# Interface variants of a minibinder against a PARP-type domain-containing protein

The target is a PARP-type domain-containing protein from Chitinophagaceae.

Target sequence: MALIFLGQSTCALCGQLLMPGEQVKGLPAISNTIHSLYKYFDCVFHLQCFQNWDKKEEALNLVKEEKQKFKNSEYFKEMAAKYGIPKWLEEDD

Starting binder, the first template: NNYVDKDIQDLIDSIKSPKVKAMALRAVKKIEAVEEELWLFDPKKNKYAELEVEGVTVAVIKDFVTKKSMKKLIMAVIKKIIKANQ

The predicted pose of the binder on its target:
């Protein structure tokens, strides 16, 4: 879950401000703290910067791996018991 | 029921202004109250959920909610409250 304070937060690739109305992309935190791409996780990007990033597909594969770990976590079990499993979480992505 | 996160507690305890400390405490309660809403939020319908808490506006790009990510949200909002009231 990435956080944006629009007009204050910066893109992790270009370093420029994320302004209201701009298209953005976020990446979640990941548990593999020694991965070479770790510094780009738990971050936000201009959508165009992310789409032009040569490591985009590797980053997206890491998100898929982290999503599976999340689905097996104790927090997931607790929240699913309280509130149900959201349908969009059961679909791909 | 002593699940108050130590880092959140330490940050709030560092606040000297009673007014700002009260704002931080209300922010914790507000964010905890929207945990269900964030859990159910469909990111395919909207790119982000926008929250306004004690005068701080934050956009949340949700892929999945975790205890760590909820803590991060609380800490970030409190830090913004402190900065806005210095």
């Amino acid at each position: 879950m990435a956080l944006i304070f629009l007009g204050q937060s910066t893109c992790a690739l270009c370093g420029q401000l994320l302004m209201p109305g701009e298209q953005v992309k976020g990446l979640p935190a990941i548990s593999n703290t020694i991965h070479s791409l770790y510094k780009y996780f738990d971050c936000v990007f201009h959508l165009q910067c992310f789409q032009n990033w040569d490591k985009k597909e590797e980053a997206l594969n890491l998100v898929k791996e982290e999503k599976q770990k999340f689905k097996n976590s104790e927090y997931f079990k607790e929240m699913a018991a309280k509130y149900g499993i959201p349908k969009w979480l059961e679909e791909d992505d | 029921n002593n699940y108050v996160d130590k880092d959140i507690q330490d940050l709030i305890d560092s606040i000297k202004s009673p007014k700002v400390k009260a704002m931080a405490l209300r922010a914790v309660k507000k964010i905890e109250a929207v945990e269900e809403e964030l859990w159910l939020f469909d990111p395919k319908k909207n790119k982000y959920a926008e929250l306004e808490v004690e005068g701080v506006t934050v956009a949340v790009i949700k892929d999945f909610v975790t205890k760590k990510s909820m803590k991060k949200l609380i800490m970030a909002v409190i830090k913004k409250i402190i900065k806005a009231n210095q």

All structures and interface effects described here are computational predictions, not measurements.

## Lys47→Tyr

Binder loop residue Lys47 grazes target Leu47. The swap to tyrosine is predicted to leave the complex's stability unchanged, so the template stays. The ring only brushes target Val24, suggesting a peripheral position.

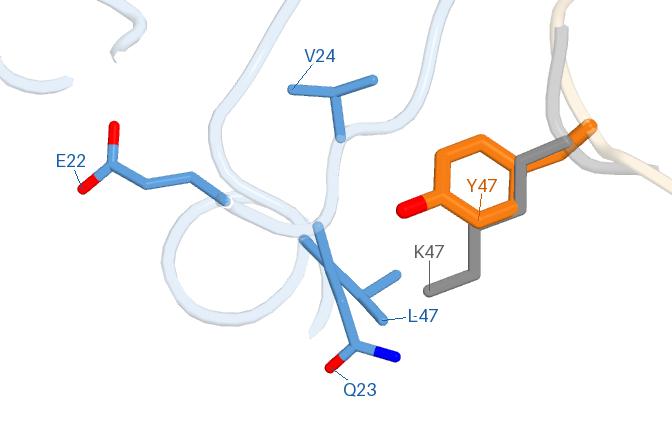
Lys47→Tyr (old side chain gray, new orange), with target Glu22, Gln23, Val24 and Leu47 in blue. The close-ups each come from a single predicted structure, whose polar contacts are dashed; some don't hold up in repeat predictions, and the text doesn't count them.

## Lys72→Tyr

In binder helix 3, Lys72 lies against target Leu3 and forms a salt bridge with target Asp42. Tyrosine is predicted to neither stabilize nor destabilize the complex and is not kept. It retains Leu3 but loses Asp42, so the salt bridge appears replaceable.

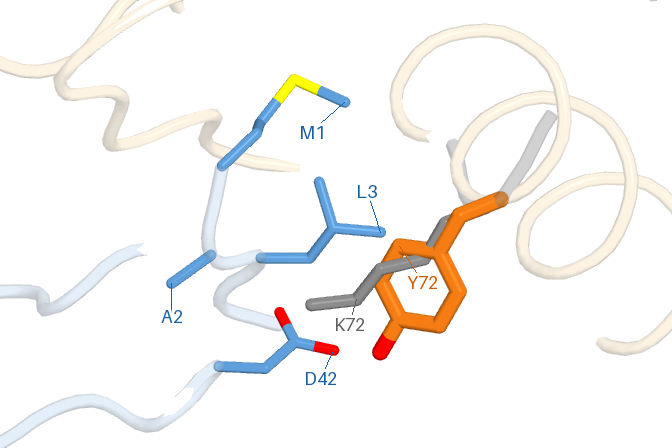
Lys72→Tyr beside target Met1, Leu3 and Asp42.

## Ile61→Gln

Ile61, in binder strand 2, pairs its backbone with target Ala2 and touches target Ile4, Val24 and Gly26. With glutamine, predicted stability is about the same, and the template stands. Gln61 keeps the pairing, meets target Lys25 and hydrogen-bonds to the Val24 and Gly26 backbones, perhaps offsetting lost hydrophobic contact.

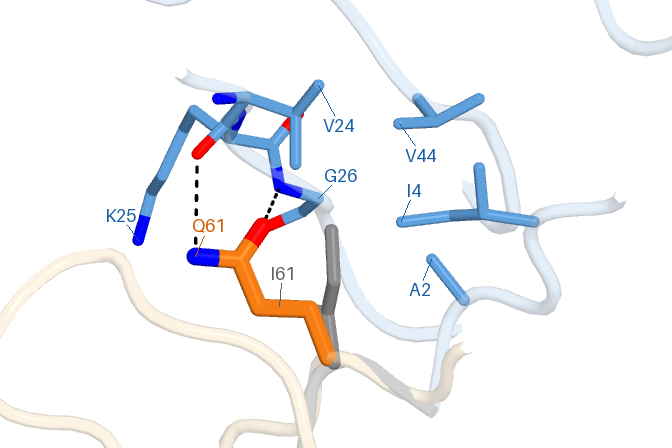
Ile61→Gln among target Ala2, Ile4, Val24, Lys25 and Gly26.

## Lys80→Gln

Lys80 of binder helix 3 rests on target Phe5 and hydrogen-bonds to target Gln8. The swap is predicted to stabilize the complex, and this variant becomes the template. Gln80 preserves both interactions, while binder Lys83 gains a hydrogen bond to Gln8 and binder Lys72 bonds to the target Met1 backbone. A shorter, neutral side chain may let the helix settle more favorably.

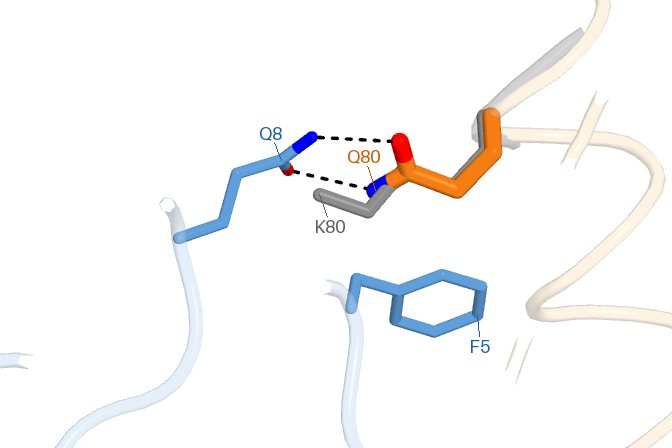
Lys80→Gln with target Phe5 and Gln8.

## Lys62→Pro

Lys62, in the binder loop after strand 2, contacts target Trp88. Proline is predicted to stabilize the complex greatly and joins Gln80 in the template.

Pro62 itself only skims target Met1 and Trp88. Binder Lys44 gains a hydrogen bond to the Trp88 backbone and a salt bridge with target Asp93, though it nears the like-charged target Lys67, and strand 2 loses some packing. These mixed changes do not readily explain so large a gain. Proline restricts backbone rotation and may hold the loop in a suitable shape.

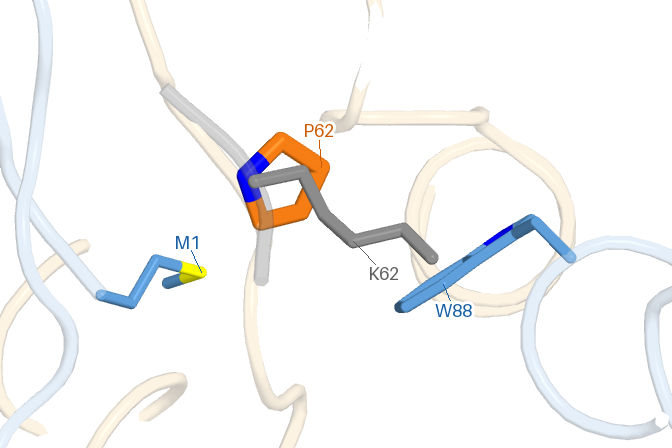
Lys62→Pro near target Met1 and Trp88.

## Asp63→Ser

Binder loop residue Asp63 sits against target Pro28. Serine is predicted to destabilize the complex, so aspartate stays. Ser63 keeps that contact and adds a backbone hydrogen bond with target Met1, but binder Ile61 loses its packing against target Ala2, and binder Lys44 its bond to target Trp88. Aspartate may support the loop's shape better.

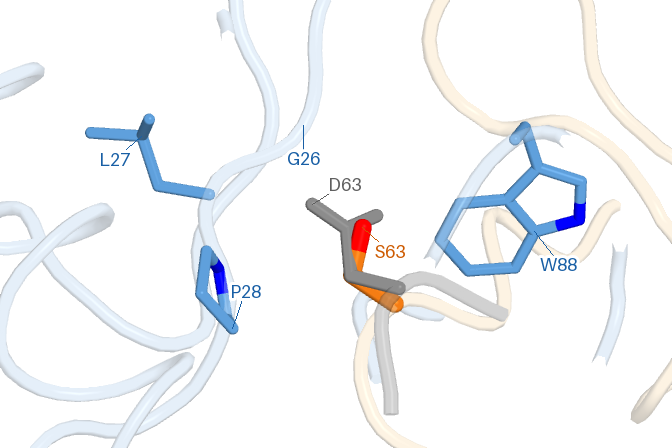
Asp63→Ser with target Gly26, Leu27, Pro28 and Trp88.

## Phe64→Tyr

In the same binder loop, Phe64 nestles among target Pro28, Glu66, Lys67 and Phe70. The prediction for tyrosine is a destabilized complex, and the template is retained. The ring leaves Glu66 and reaches target Trp88 and Leu89, while binder Lys44 loses its links to target Trp88 and Asp93. Accommodating the hydroxyl probably displaces a well-seated ring.

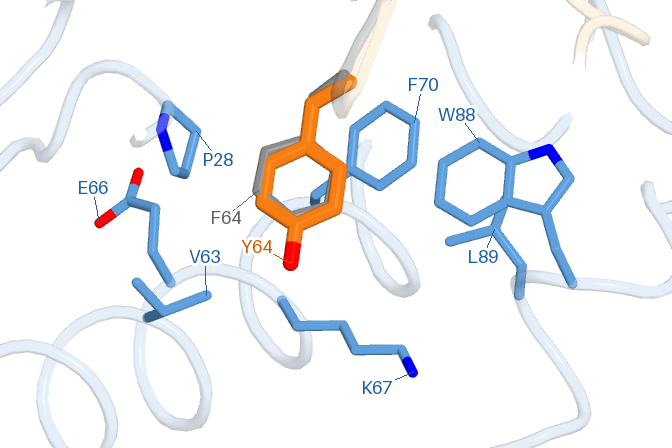
Phe64→Tyr amid target Pro28, Glu66, Lys67, Phe70, Trp88 and Leu89.

## Ala59→Lys

Ala59, in binder strand 2, touches target Ile4 and pairs with its backbone. Lysine makes no appreciable difference to predicted stability and is not adopted. It keeps these contacts and extends to target Leu6, while binder Lys44 lets go of target Trp88 and Asp93. Placing a charge beside hydrophobic residues may cancel the benefit of the longer reach.

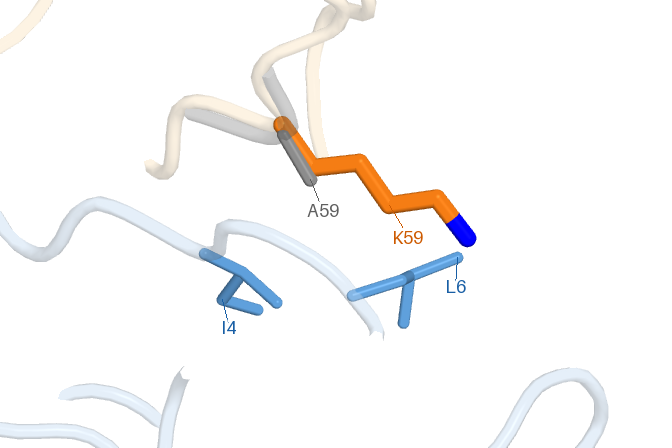
Ala59→Lys beside target Ile4 and Leu6.

## Asn46→Met

Asn46, in a binder loop, leans on target Leu47. This swap is predicted to destabilize the complex and is dropped. Methionine finds no lasting partner, and binder Asp42 and Lys44 lose interactions with target Trp88. The hydrophobic side chain is probably left exposed, loosening the loop.

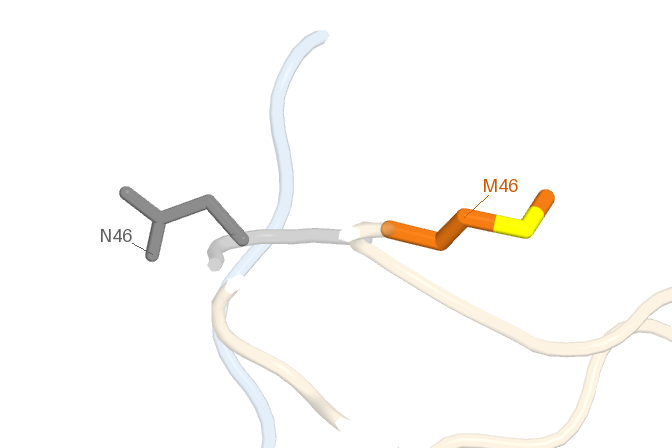
Asn46→Met, with the old binder overlaid on the new pose.

## Ala59→Leu

Binder Ala59 offers target Ile4 only a methyl group beyond their backbone pairing. Leucine is predicted to stabilize the complex and enters the template. It maintains the pairing and contacts both target Ile4 and Leu6, as lysine does, but its uncharged side chain likely suits them better. Binder Asp63 also gains a backbone hydrogen bond with target Met1. Binder Lys44 again loses its bonds to target Trp88 and Asp93, which suggests they are dispensable.

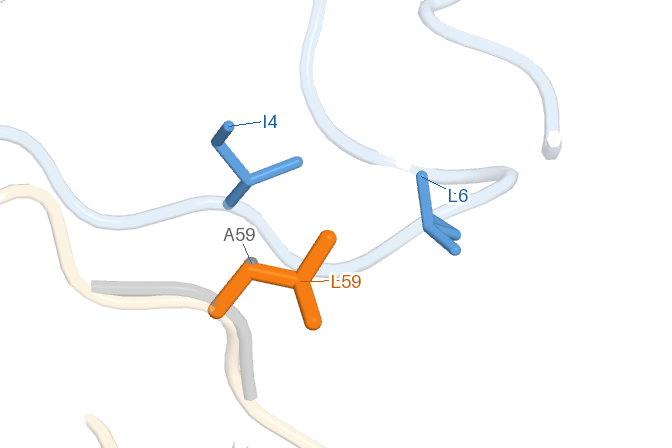
Ala59→Leu beside target Ile4 and Leu6.

## Ile61→Tyr

In this template, binder Ile61 pairs with the target Ala2 backbone and fits against Ala2 and target Gly26. Destabilization is predicted for tyrosine, so isoleucine remains. Tyr61 spreads across target Ile4, Val24, Lys25 and Gly26 and hydrogen-bonds to the Val24 backbone, but binder Asp63 loses its bond with target Met1. Unlike flexible glutamine, the bulky ring may disturb the neighboring backbone.

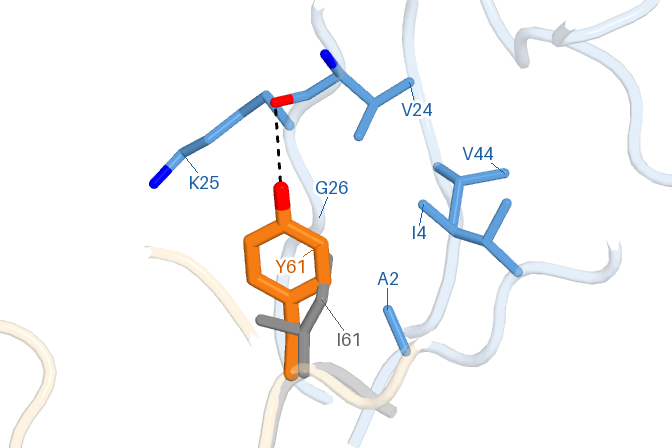
Ile61→Tyr among target Ala2, Ile4, Val24, Lys25 and Gly26.

## Leu40→Thr

Leu40, ending binder helix 2, makes glancing contact with target Tyr83. The variant is predicted to be about as stable as the template complex and is not carried forward. Threonine has no persistent target contact, and there is apparently little here to lose.

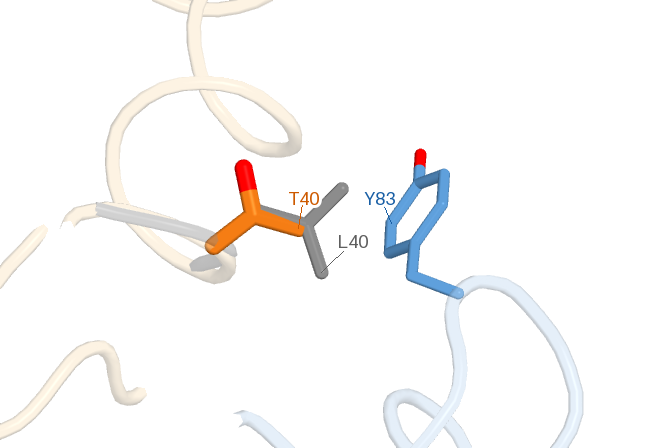
Leu40→Thr near target Tyr83.

## Phe41→Tyr

Binder loop residue Phe41 hydrogen-bonds through its backbone to target Trp88. Predicted stability holds steady with tyrosine, leaving the template as it is. The same bond persists, presumably because it does not involve the ring.

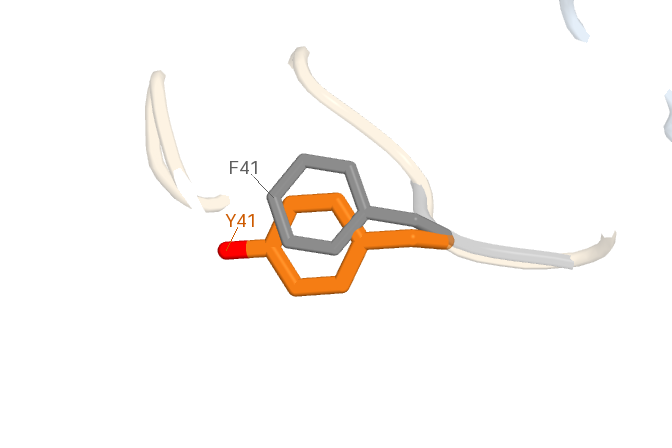
Phe41→Tyr in close-up.

## Lys83→His

From binder helix 3, Lys83 hydrogen-bonds to target Gln8. Histidine is predicted to have little effect on stability and is not kept. It makes no sustained target contact, and the bond between binder Asp63 and target Met1 also disappears. Neither hydrogen bond seems decisive alone.

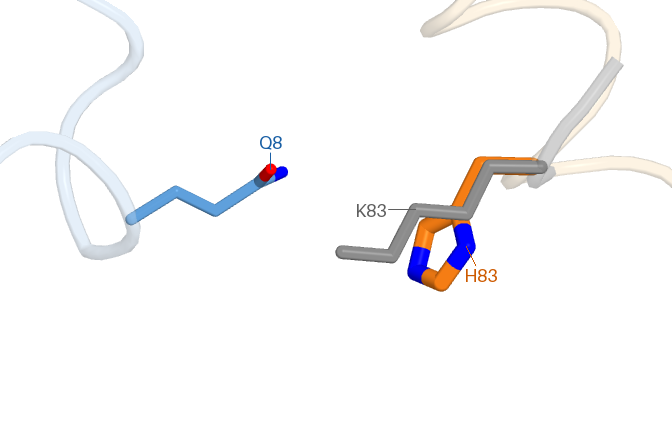
Lys83→His with target Gln8.

## Ile61→Thr

Binder Ile61, lying against target Ala2 and Gly26, is exchanged for a smaller, polar residue with similar branching. The swap is predicted to destabilize the complex severely, and the template is unchanged. Thr61 keeps the backbone pairing and Gly26 contact and adds a hydrogen bond to the Ala2 backbone, so contacts alone do not explain the drop. Threonine may sacrifice hydrophobic bulk without glutamine's reach to the target Val24 and Gly26 backbones.

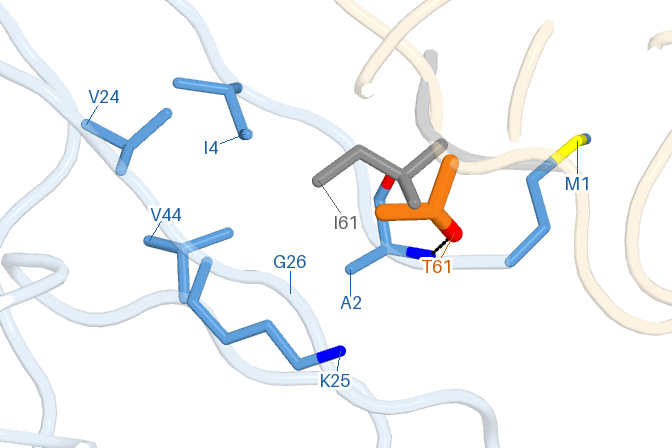
Ile61→Thr among target Ala2, Ile4, Val24, Gly26 and Val44.

## Val58→Arg

Val58 of binder strand 2 abuts target Phe5. Arginine is predicted to destabilize the complex and is set aside. It only grazes target Leu3, Ile4 and Phe5, and binder Val56 also loses Phe5. Farther off, binder Glu35 trades its hydrogen bond to target Tyr75 for a salt bridge with target Lys82. A long, charged side chain probably covers Phe5 less well than compact valine.

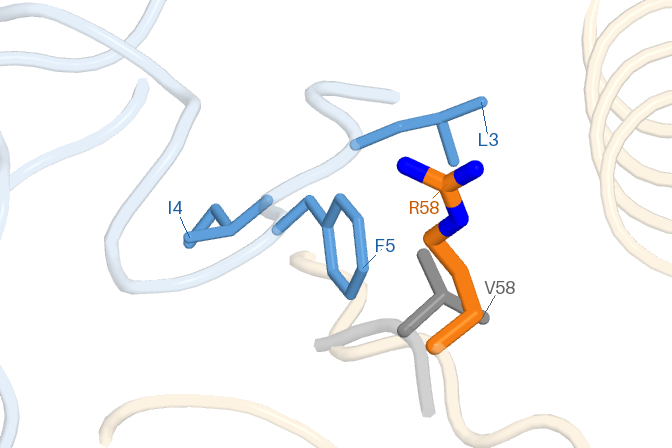
Val58→Arg beside target Leu3, Ile4 and Phe5.

## Ala59→Leu + Lys62→Pro + Lys80→Gln

The best variant combines these swaps, which together are predicted to stabilize the complex greatly relative to the start. Its interface is modelled with confidence.

Final binder: NNYVDKDIQDLIDSIKSPKVKAMALRAVKKIEAVEEELWLFDPKKNKYAELEVEGVTVLVIPDFVTKKSMKKLIMAVIKQIIKANQ

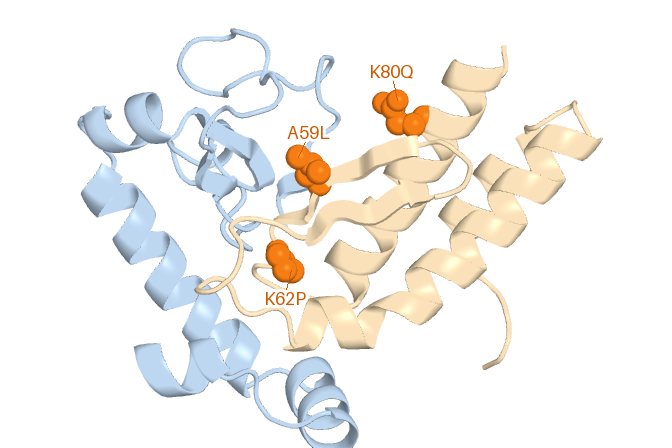
The final complex, with the target pale blue, the binder pale orange and the swapped side chains Leu59, Pro62 and Gln80 as orange spheres.

## What the target wants from a binder

The predictions favor a binder strand paired with the backbone of target Ala2 and Ile4 and lined with hydrophobic side chains: valine at 58 against target Phe5, leucine at 59 across target Ile4 and Leu6, and isoleucine at 61, where glutamine is tolerated in the starting template. They also favor proline, aspartate and phenylalanine at binder loop positions 62 to 64, and neutral glutamine at 80 beside target Phe5 and Gln8.

Binder Trp39 contacts a largely aromatic target patch including Phe70, Phe76 and Tyr83, while binder Val60 and Leu73 cover target Met1 and Leu3, although no variant tests these positions. The swaps tried at binder positions 40, 41, 47, 72 and 83 matter little.

The predictions disfavor threonine at binder position 61 most strongly, and also tyrosine at 61 or 64, arginine at 58, serine at 63 and methionine at 46. Hydrophobic fit and loop shape appear to count for more than added hydrogen bonds.